User: The target is the restriction system protein Mrr-like N-terminal domain-containing protein from Rhodobacterales.

Target sequence: MIYREDQIRIEALIELSNSKSGTLTTTQLIELLEDRLAPNGKDAKIVDGRSDTYFSQKVRNLVSHRDQGLGLANQGLAIYNSEDESWTITEKGRNSIST

Starting antibody Fv, numbered sequentially along the heavy (H:) and light (L:) chains: VH: EVKLEESGAELVRPGASVTLSCAASGYTFTDEFMHWVKQPPVGGLEWIGTLDPEDDVTAYNQNFKGRATLTADKSSSTAYMELRSLTSEDSAVYYCTRLDSGGEGYSLFEPTYYWGQGTSVTVSS VL: DIQMTQSPSSLSASLGGKVTITCQSSQDILRFAGWYQHKPGKGPRLLIHYTFFRAPDIPSRFSGSGSGRDYSFSISNLEPEDTATYYCLQDQGDYWTFGAGTKLELK

This is the structural model for those sequences.
Amino acid sequence: MIYREDQIRIEALIELSNSKSGTLTTTQLIELLEDRLAPNGKDAKIVDGRSDTYFSQKVRNLVSHRDQGLGLANQGLAIYNSEDESWTITEKGRNSIST
Amino acid sequence: EVKLEESGAELVRPGASVTLSCAASGYTFTDEFMHWVKQPPVGGLEWIGTLDPEDDVTAYNQNFKGRATLTADKSSSTAYMELRSLTSEDSAVYYCTRLDSGGEGYSLFEPTYYWGQGTSVTVSS
Amino acid sequence: DIQMTQSPSSLSASLGGKVTITCQSSQDILRFAGWYQHKPGKGPRLLIHYTFFRAPDIPSRFSGSGSGRDYSFSISNLEPEDTATYYCLQDQGDYWTFGAGTKLELK
């Protein structure tokens, strides 16, 4: 199963909303998403010369893509703190995924 | 501005092959998966397969396994679907489609899927 | 691999009324359910994405819900233009499965 970045953005917000603090580090987010989404195929392969899978690299790309297009920060859905490498969901983000 | 332009109608004989094209314009060809969908004259929509044009990774519906081949040409921003060993059951309209998730002014929760106009394939003796 | 069982196969309804169409997946699809409208001579039109979210320019009388294996789609305040075939779609990752479709006719 190969996931698109837009799908990973939505699922990241769900993990943040379900967390006790509304805050997860990128590493915590990767672990939770890998457990729940169970990527396979290319997404499960290690990127050449790195320890990351292609899937985990897509989760890390949420950070570099955060301020443009459908990025979580640009959309006002989550805030990234570069000092502790964490995401925090906003009130808008919580409201966007309420079921 | 986003367009998927499909190739023209095909009339082919049983047992032949056909290759359909889907030319993309209006955004970066490699940023989104390309999907191919069959609409038979009777019955419902059927997914054929998906191609990631970035690295040519594909997935296929079991019903088309071994008969369909999805490819892409990055230099022309064009996706292709080859369908082999045609029968009358393959007479249909064939669509290409992709998500536009990178657009300025679009919401993460309000995506647009762009569809080609469809290519009619008629398989007859 | 993933099946989508859509029902009913056809509906007749009155203008101004409401209809509900359901799809059941063979496994949990993590809310990656979409709903399409298809009319003869036109390409399919996305109505609902990720179970709940309307595509651009889709009126609020179209709505979706569900989770796990069970998904629903409703059209309220039916208009003549709603005569069409409606499909659910699972789009979890790079594999798609359409439901068999529901033909909606307005009286």

Reply: Nothing here is measured in an assay; all structures and effects on binding are a model's predictions.

User: What do H:G102V and H:S107R do as the first step?

Reply: The prediction is essentially unchanged, so the starting design remains the incumbent. Both positions lie in CDR-H3 and only graze the target, around L70. The larger side chains find no firmer hold, which suggests they sit at the rim of the interface.

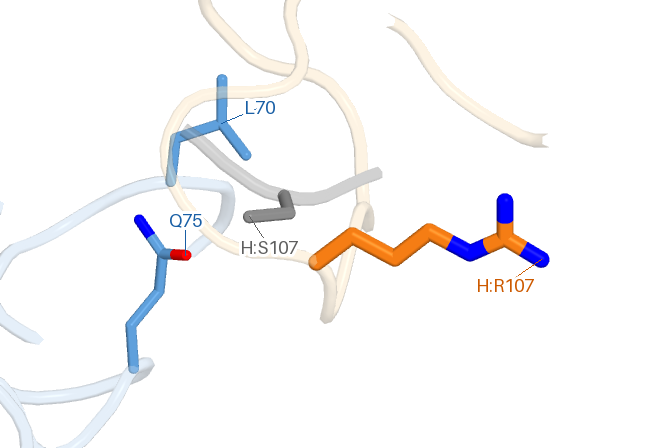
H:S107R beside target L70 and Q75, with the old side chain gray, the new one orange and target residues blue. Dashes in these pictures mark polar contacts in a single prediction; some don't hold up in repeat predictions, and the text doesn't count them.

User: How about H:L99P with L:L30Y?

Reply: This is a far poorer predicted binder, with no reliable docking. H:L99 only brushes target R4 and D6, but proline could distort the base of CDR-H3. L:L30, in CDR-L1, rests against target L37, where tyrosine may fit less well. Either substitution could be responsible.

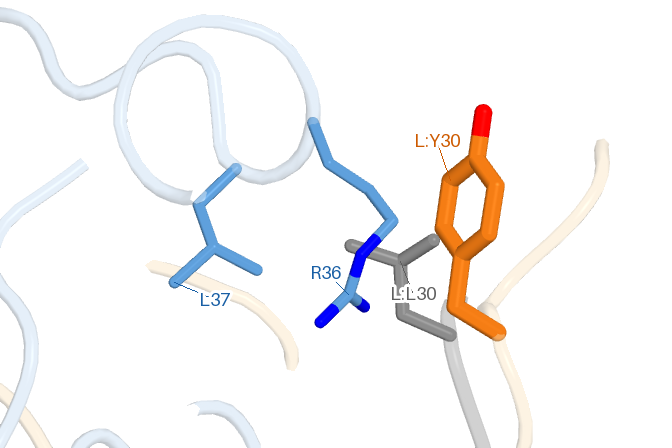
L:L30Y laid onto the earlier pose, near target R36 and L37.

User: And L:L30K with L:Q92N?

Reply: The pair comes out far behind in the prediction, and the model cannot settle on a pose. Lysine puts a charge where leucine meets target L37. In CDR-L3, L:Q92 lies against target M1 and hydrogen-bonds to Y3, and the shorter asparagine may not reach them.

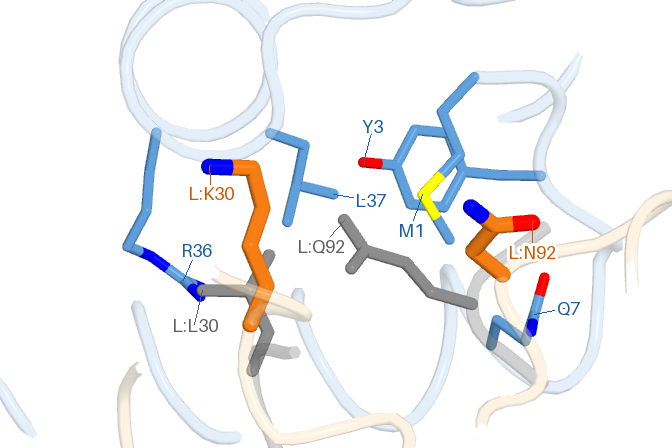
L:L30K and L:Q92N with target M1, Y3, Q7, R36 and L37.

User: What happens with L:F52D and L:Q92K?

Reply: This is expected to be a much stronger binder, and it becomes the incumbent. L:K92 gives up the hydrogen bond to target Y3 but lies against both M1 and Y3, as its long carbon chain allows. In CDR-L2, L:D52 keeps the contact with target T99, the C-terminal residue, where a small polar group may suit better than a ring. Nearby, L:F53 gains packing on target I97 and T99, and the L:G93 backbone bonds to Q7. The credit cannot be split between the substitutions.

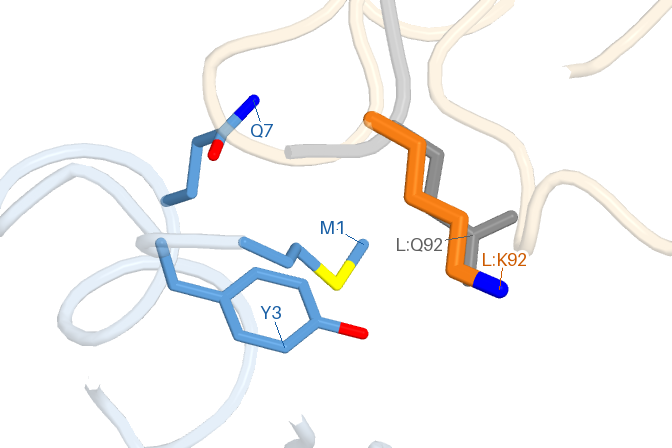
L:Q92K with target M1, Y3 and Q7.

User: What about H:S101Y, H:Y106K, H:E110Q and L:Y95T together?

Reply: They make a better predicted binder, and all four carry forward in the new incumbent. H:S101 hardly reaches the target, whereas tyrosine packs against D6 and L70 and hydrogen-bonds to D6. H:K106 stays peripheral, H:Q110 has no lasting contact, and L:T95 just brushes target M1. The tyrosine is the likeliest contributor, though it is not isolated, and the gain comes despite losing the salt bridge from L:D91 to target R4.

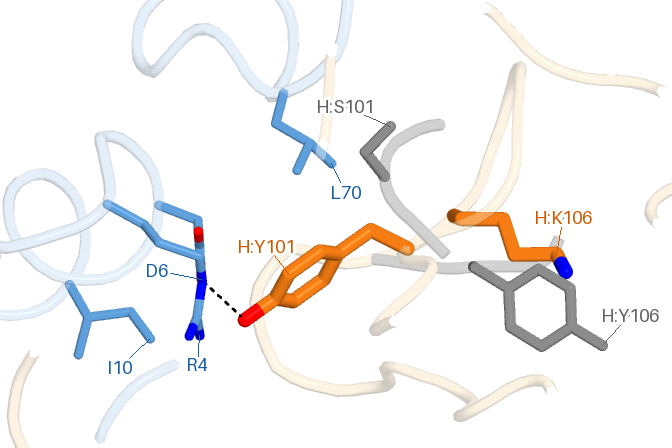
H:S101Y and H:Y106K with target R4, D6, I10 and L70, the old binder laid onto the new pose.

User: How do H:F33I and L:F53V fare?

Reply: The result is expected to be a far weaker binder, and no dependable pose emerges. In the incumbent, H:F33 of CDR-H1 covers target I2 and R4, while L:F53 covers S96 and T99. The branched replacements remain hydrophobic but probably lack the reach and flat face of the rings.

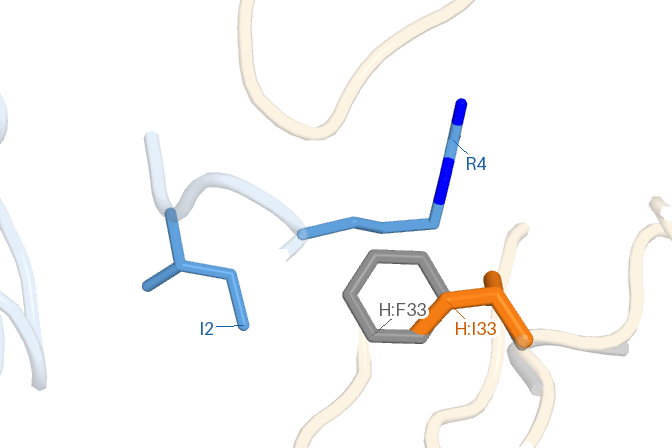
H:F33I laid onto the earlier pose, with target I2 and R4.

User: What do L:F32I and L:K92R do?

Reply: They fall far behind in the prediction. L:F32 lies across target Q7 and E11, while isoleucine only skims E11. L:R92 gains hydrogen bonds to target Y3 and the L37 backbone, but the pose shifts: H:F33 leaves I2, and H:D55 loses its salt bridge to K42. New bonds apparently do not make up for displaced contacts elsewhere.

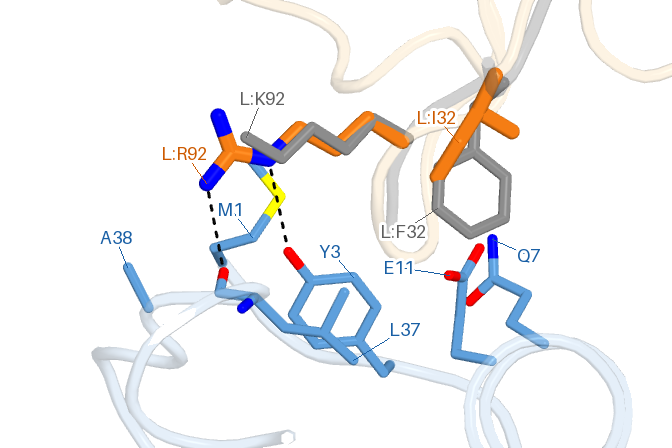
L:K92R and L:F32I with target M1, Y3, Q7, E11, L37 and A38.

User: And L:G93S with L:D94S?

Reply: This is a much poorer predicted binder, without a trustworthy pose. This stretch of CDR-L3 works largely through its backbone: L:G93 bonds to target Q7, and L:D94 pairs with the main chain of I2, adding a further hydrogen bond and packing there. Glycine may permit a loop shape that serine disfavors, and aspartate may help anchor it.

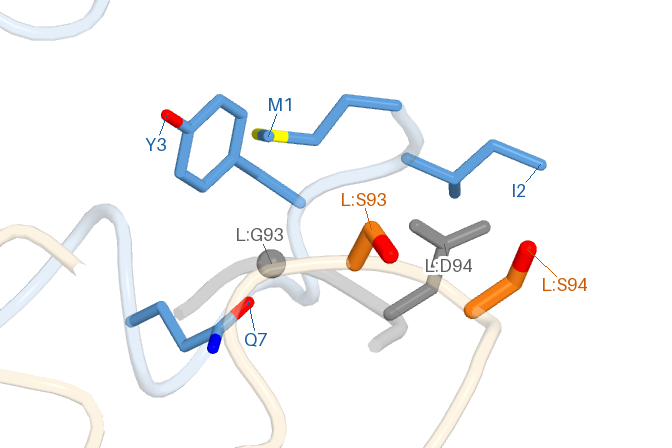
L:G93S and L:D94S with target M1, I2, Y3 and Q7.

User: What follows from H:S107T, L:Y50H, L:D94N and L:T95H?

Reply: A far weaker binder is expected. L:Y50 spans I10, E11 and I14 on a target helix; the smaller histidine keeps the hydrogen bond to E11 but packs only against I10. L:N94 moves from target I2 to R4, abandoning the backbone pairing, and L:G93 loses Q7. Positions H:107 and L:95 make little contact either way, so the other substitutions seem likelier causes.

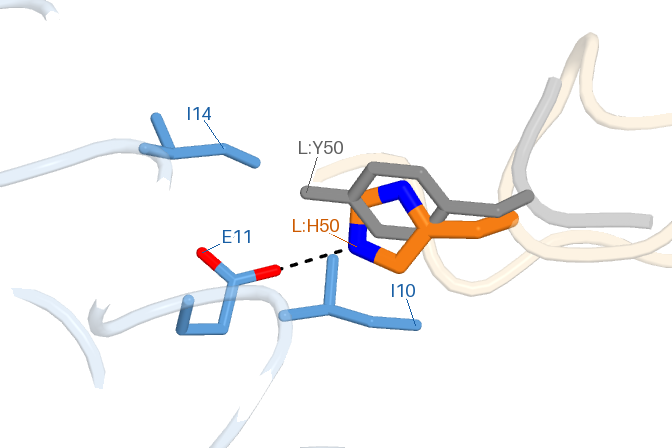
L:Y50H with target I10, E11 and I14.

User: How about H:L99S and H:S107A?

Reply: They come out far behind in the prediction, with no credible docking. The original residues barely reach the target, so the contacts do not explain this. Leucine might support the shape of CDR-H3.

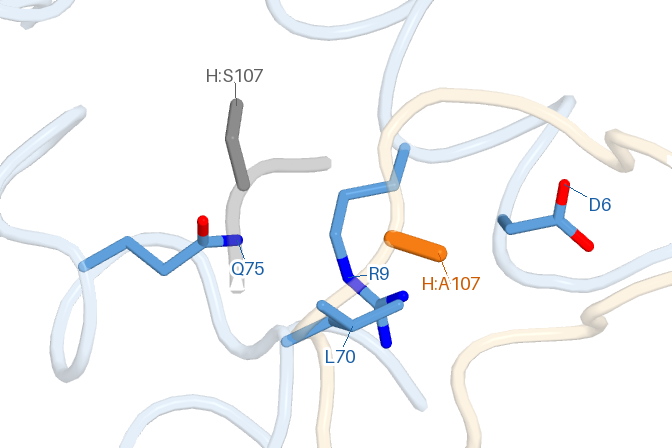
H:S107A laid onto the earlier pose, with target D6, R9, L70 and Q75.

User: What about H:S107G with H:L108A?

Reply: That gives a much poorer predicted binder. H:L108 nestles against target D6, R9 and I10, and its backbone bonds to Q75. Alanine only grazes Q75 and L77, and H:G107 has no steady contact. The missing hydrophobic bulk probably matters, though glycine could also loosen the loop.

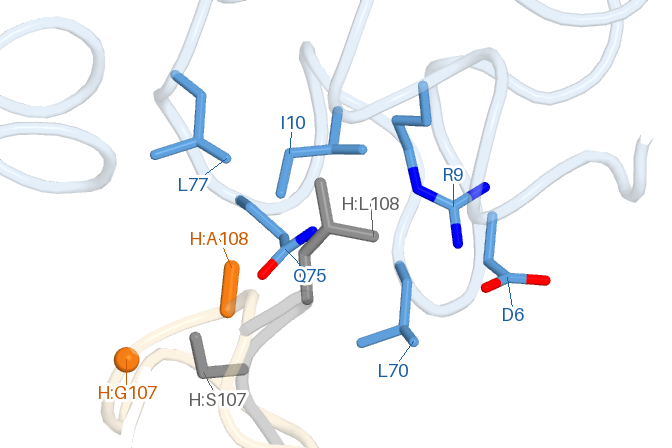
H:L108A and H:S107G with target D6, R9, I10, L70, Q75 and L77.

User: And H:Y101R with L:F53L?

Reply: The prediction puts this far behind. Arginine might seem a natural partner for target D6, but it ends up near the like-charged R9, and the tyrosine's contacts with D6 and L70 disappear. H:L108 also loses target D6 and I10, while L:L53 merely brushes S96. Repulsion and lost packing may both contribute.

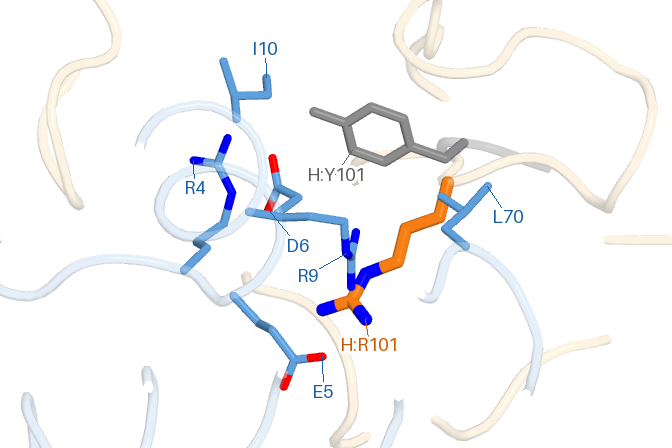
H:Y101R with target R4, E5, D6, R9, I10 and L70.

User: What do H:F33G, H:F109L, L:F53M and L:D94S do?

Reply: The variant is expected to be a far weaker binder, and the model cannot place it reliably. H:F109 normally fills a largely hydrophobic patch of target I10, L13, S96 and I97, which leucine may underfill. The rings at H:33 and L:53 also go, as does the aspartate beside target I2, so no single loss can be blamed.

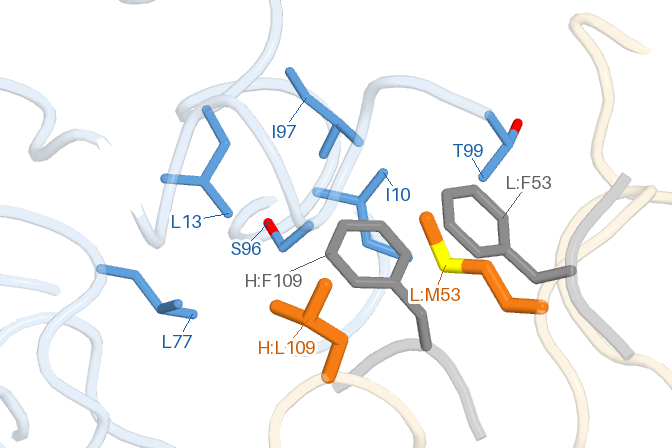
H:F109L and L:F53M with target I10, L13, L77, S96, I97 and T99.

User: How do H:L99N and H:K106S fare?

Reply: They make a poorer predicted binder. H:N99 stays marginal, while H:S106 and the H:S107 backbone gain hydrogen bonds to target Q75, and H:L108 reaches L13 and S96. However, H:F33 loses target I2 and H:D55 loses its K42 salt bridge. The gains on one side seem to cost more on the other.

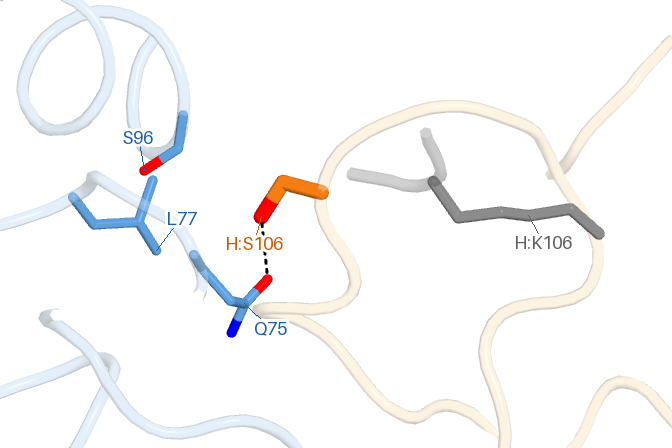
H:K106S with target Q75, L77 and S96, the old binder laid onto the new pose.

User: What about H:Y101I and L:D94T?

Reply: These land far behind in the prediction. H:I101 still packs against target D6 and L70, but its side chain cannot hydrogen-bond to D6. L:T94 keeps the backbone pairing and packing with target I2 but loses the additional bond. Those polar contacts may matter, although with so much preserved they only partly explain the size of the drop.

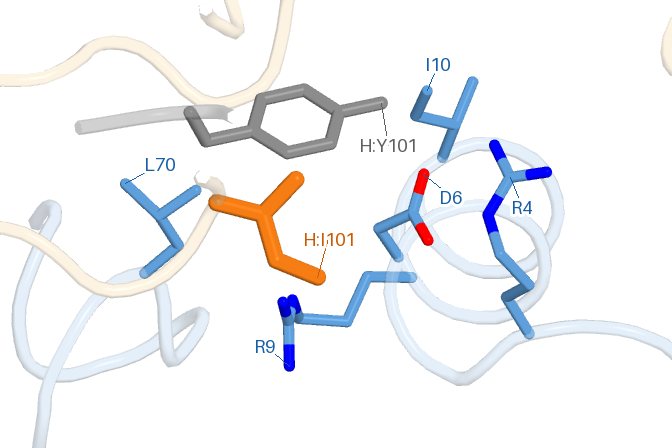
H:Y101I with target R4, D6, R9, I10 and L70.

User: And H:Y101W, H:L108D, L:D52H and L:G93T?

Reply: This is a far poorer predicted binder, with no convincing pose. Aspartate at H:108 puts a charge beside target I10 and the acidic D6, and tryptophan may crowd the tyrosine's site. The other substitutions disturb L:D52, which hydrogen-bonds to target T99 in the incumbent, and the glycine beside Q7. Any of them could contribute.

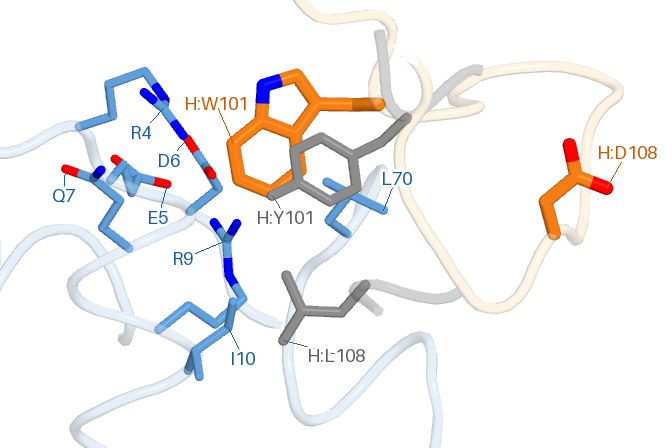
H:Y101W and H:L108D laid onto the earlier pose, with target R4, E5, D6, Q7, R9, I10 and L70.

User: What happens with H:Y101N and L:Y50D?

Reply: A much weaker binder is expected, and its placement is uncertain. Both substitutions remove rings that lie along the target helix running from D6 to I14. Aspartate at L:50 would also face the like-charged E11, to which tyrosine hydrogen-bonds.

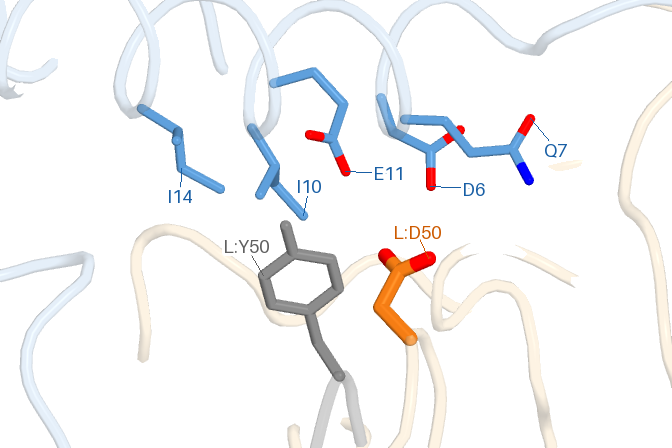
L:Y50D with target D6, Q7, I10, E11 and I14.

User: How about H:E32Q with L:R54K?

Reply: The pair comes out ahead in the prediction and becomes the incumbent. H:E32 sits close to target D6, and neutral glutamine plausibly relieves that repulsion while keeping a similar shape. The backbones of H:L99 and H:Y101 now bond to target R4 and D6 respectively, although the tyrosine loses its earlier D6 bond and L70 contact, and H:D100 approaches D6. Position L:54 makes no steady contact before or after, so H:E32Q is the likelier cause.

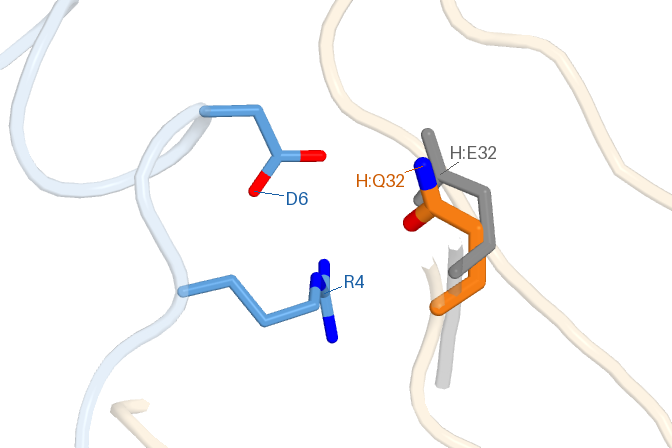
H:E32Q with target R4 and D6.

User: Which design is best overall, and what does this target want?

Reply: The best carries H:E32Q, H:S101Y, H:Y106K, H:E110Q, L:F52D, L:R54K, L:Q92K and L:Y95T. It is a far better predicted binder than the start, with a confidently modelled interface.

Final sequence: VH: EVKLEESGAELVRPGASVTLSCAASGYTFTDQFMHWVKQPPVGGLEWIGTLDPEDDVTAYNQNFKGRATLTADKSSSTAYMELRSLTSEDSAVYYCTRLDYGGEGKSLFQPTYYWGQGTSVTVSS VL: DIQMTQSPSSLSASLGGKVTITCQSSQDILRFAGWYQHKPGKGPRLLIHYTDFKAPDIPSRFSGSGSGRDYSFSISNLEPEDTATYYCLQDKGDTWTFGAGTKLELK

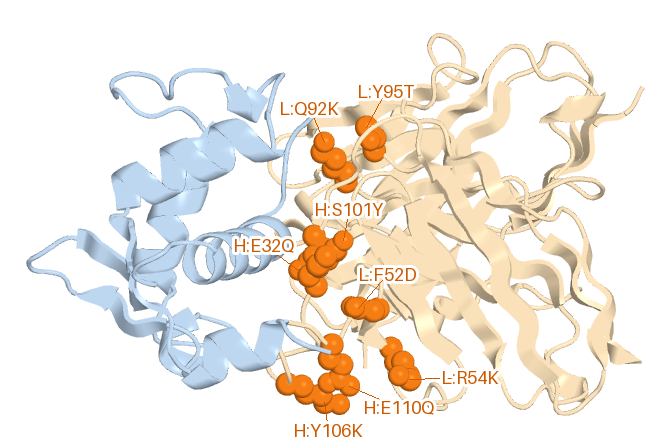
The final complex, with the target pale blue, the binder pale orange and side chains that differ from the start as orange spheres.

Because every step combines substitutions, preferences at single positions are inferences. The predictions favor large hydrophobic and aromatic side chains around the target's D6 to I14 helix: H:L108 against R9, I10 and L77, H:F109 against I10, L13, S96 and I97, and H:Y101, L:F32 and L:Y50 along the helix, with L:Y50 bonding to E11.

At the target's N-terminus, they favor the H:F33 ring over I2 and R4, the long L:K92 against M1 and Y3, and L:G93 and L:D94 for backbone bonds to Q7 and I2. At its C-terminus, polar L:D52 and aromatic L:F53 meet T99. Leucine suits L:30, beside target R36 and L37, and the acidic H:D55 pairs with target K42.

The predictions disfavor shrinking the contact rings or H:L108, replacing H:L99 and disturbing L:G93 or L:D94. They also argue against acidic side chains at H:32 or L:50, near target D6 and E11, against arginine at H:101, near R9, and against new hydrogen bonds that come at the expense of the contacts with I2 and K42.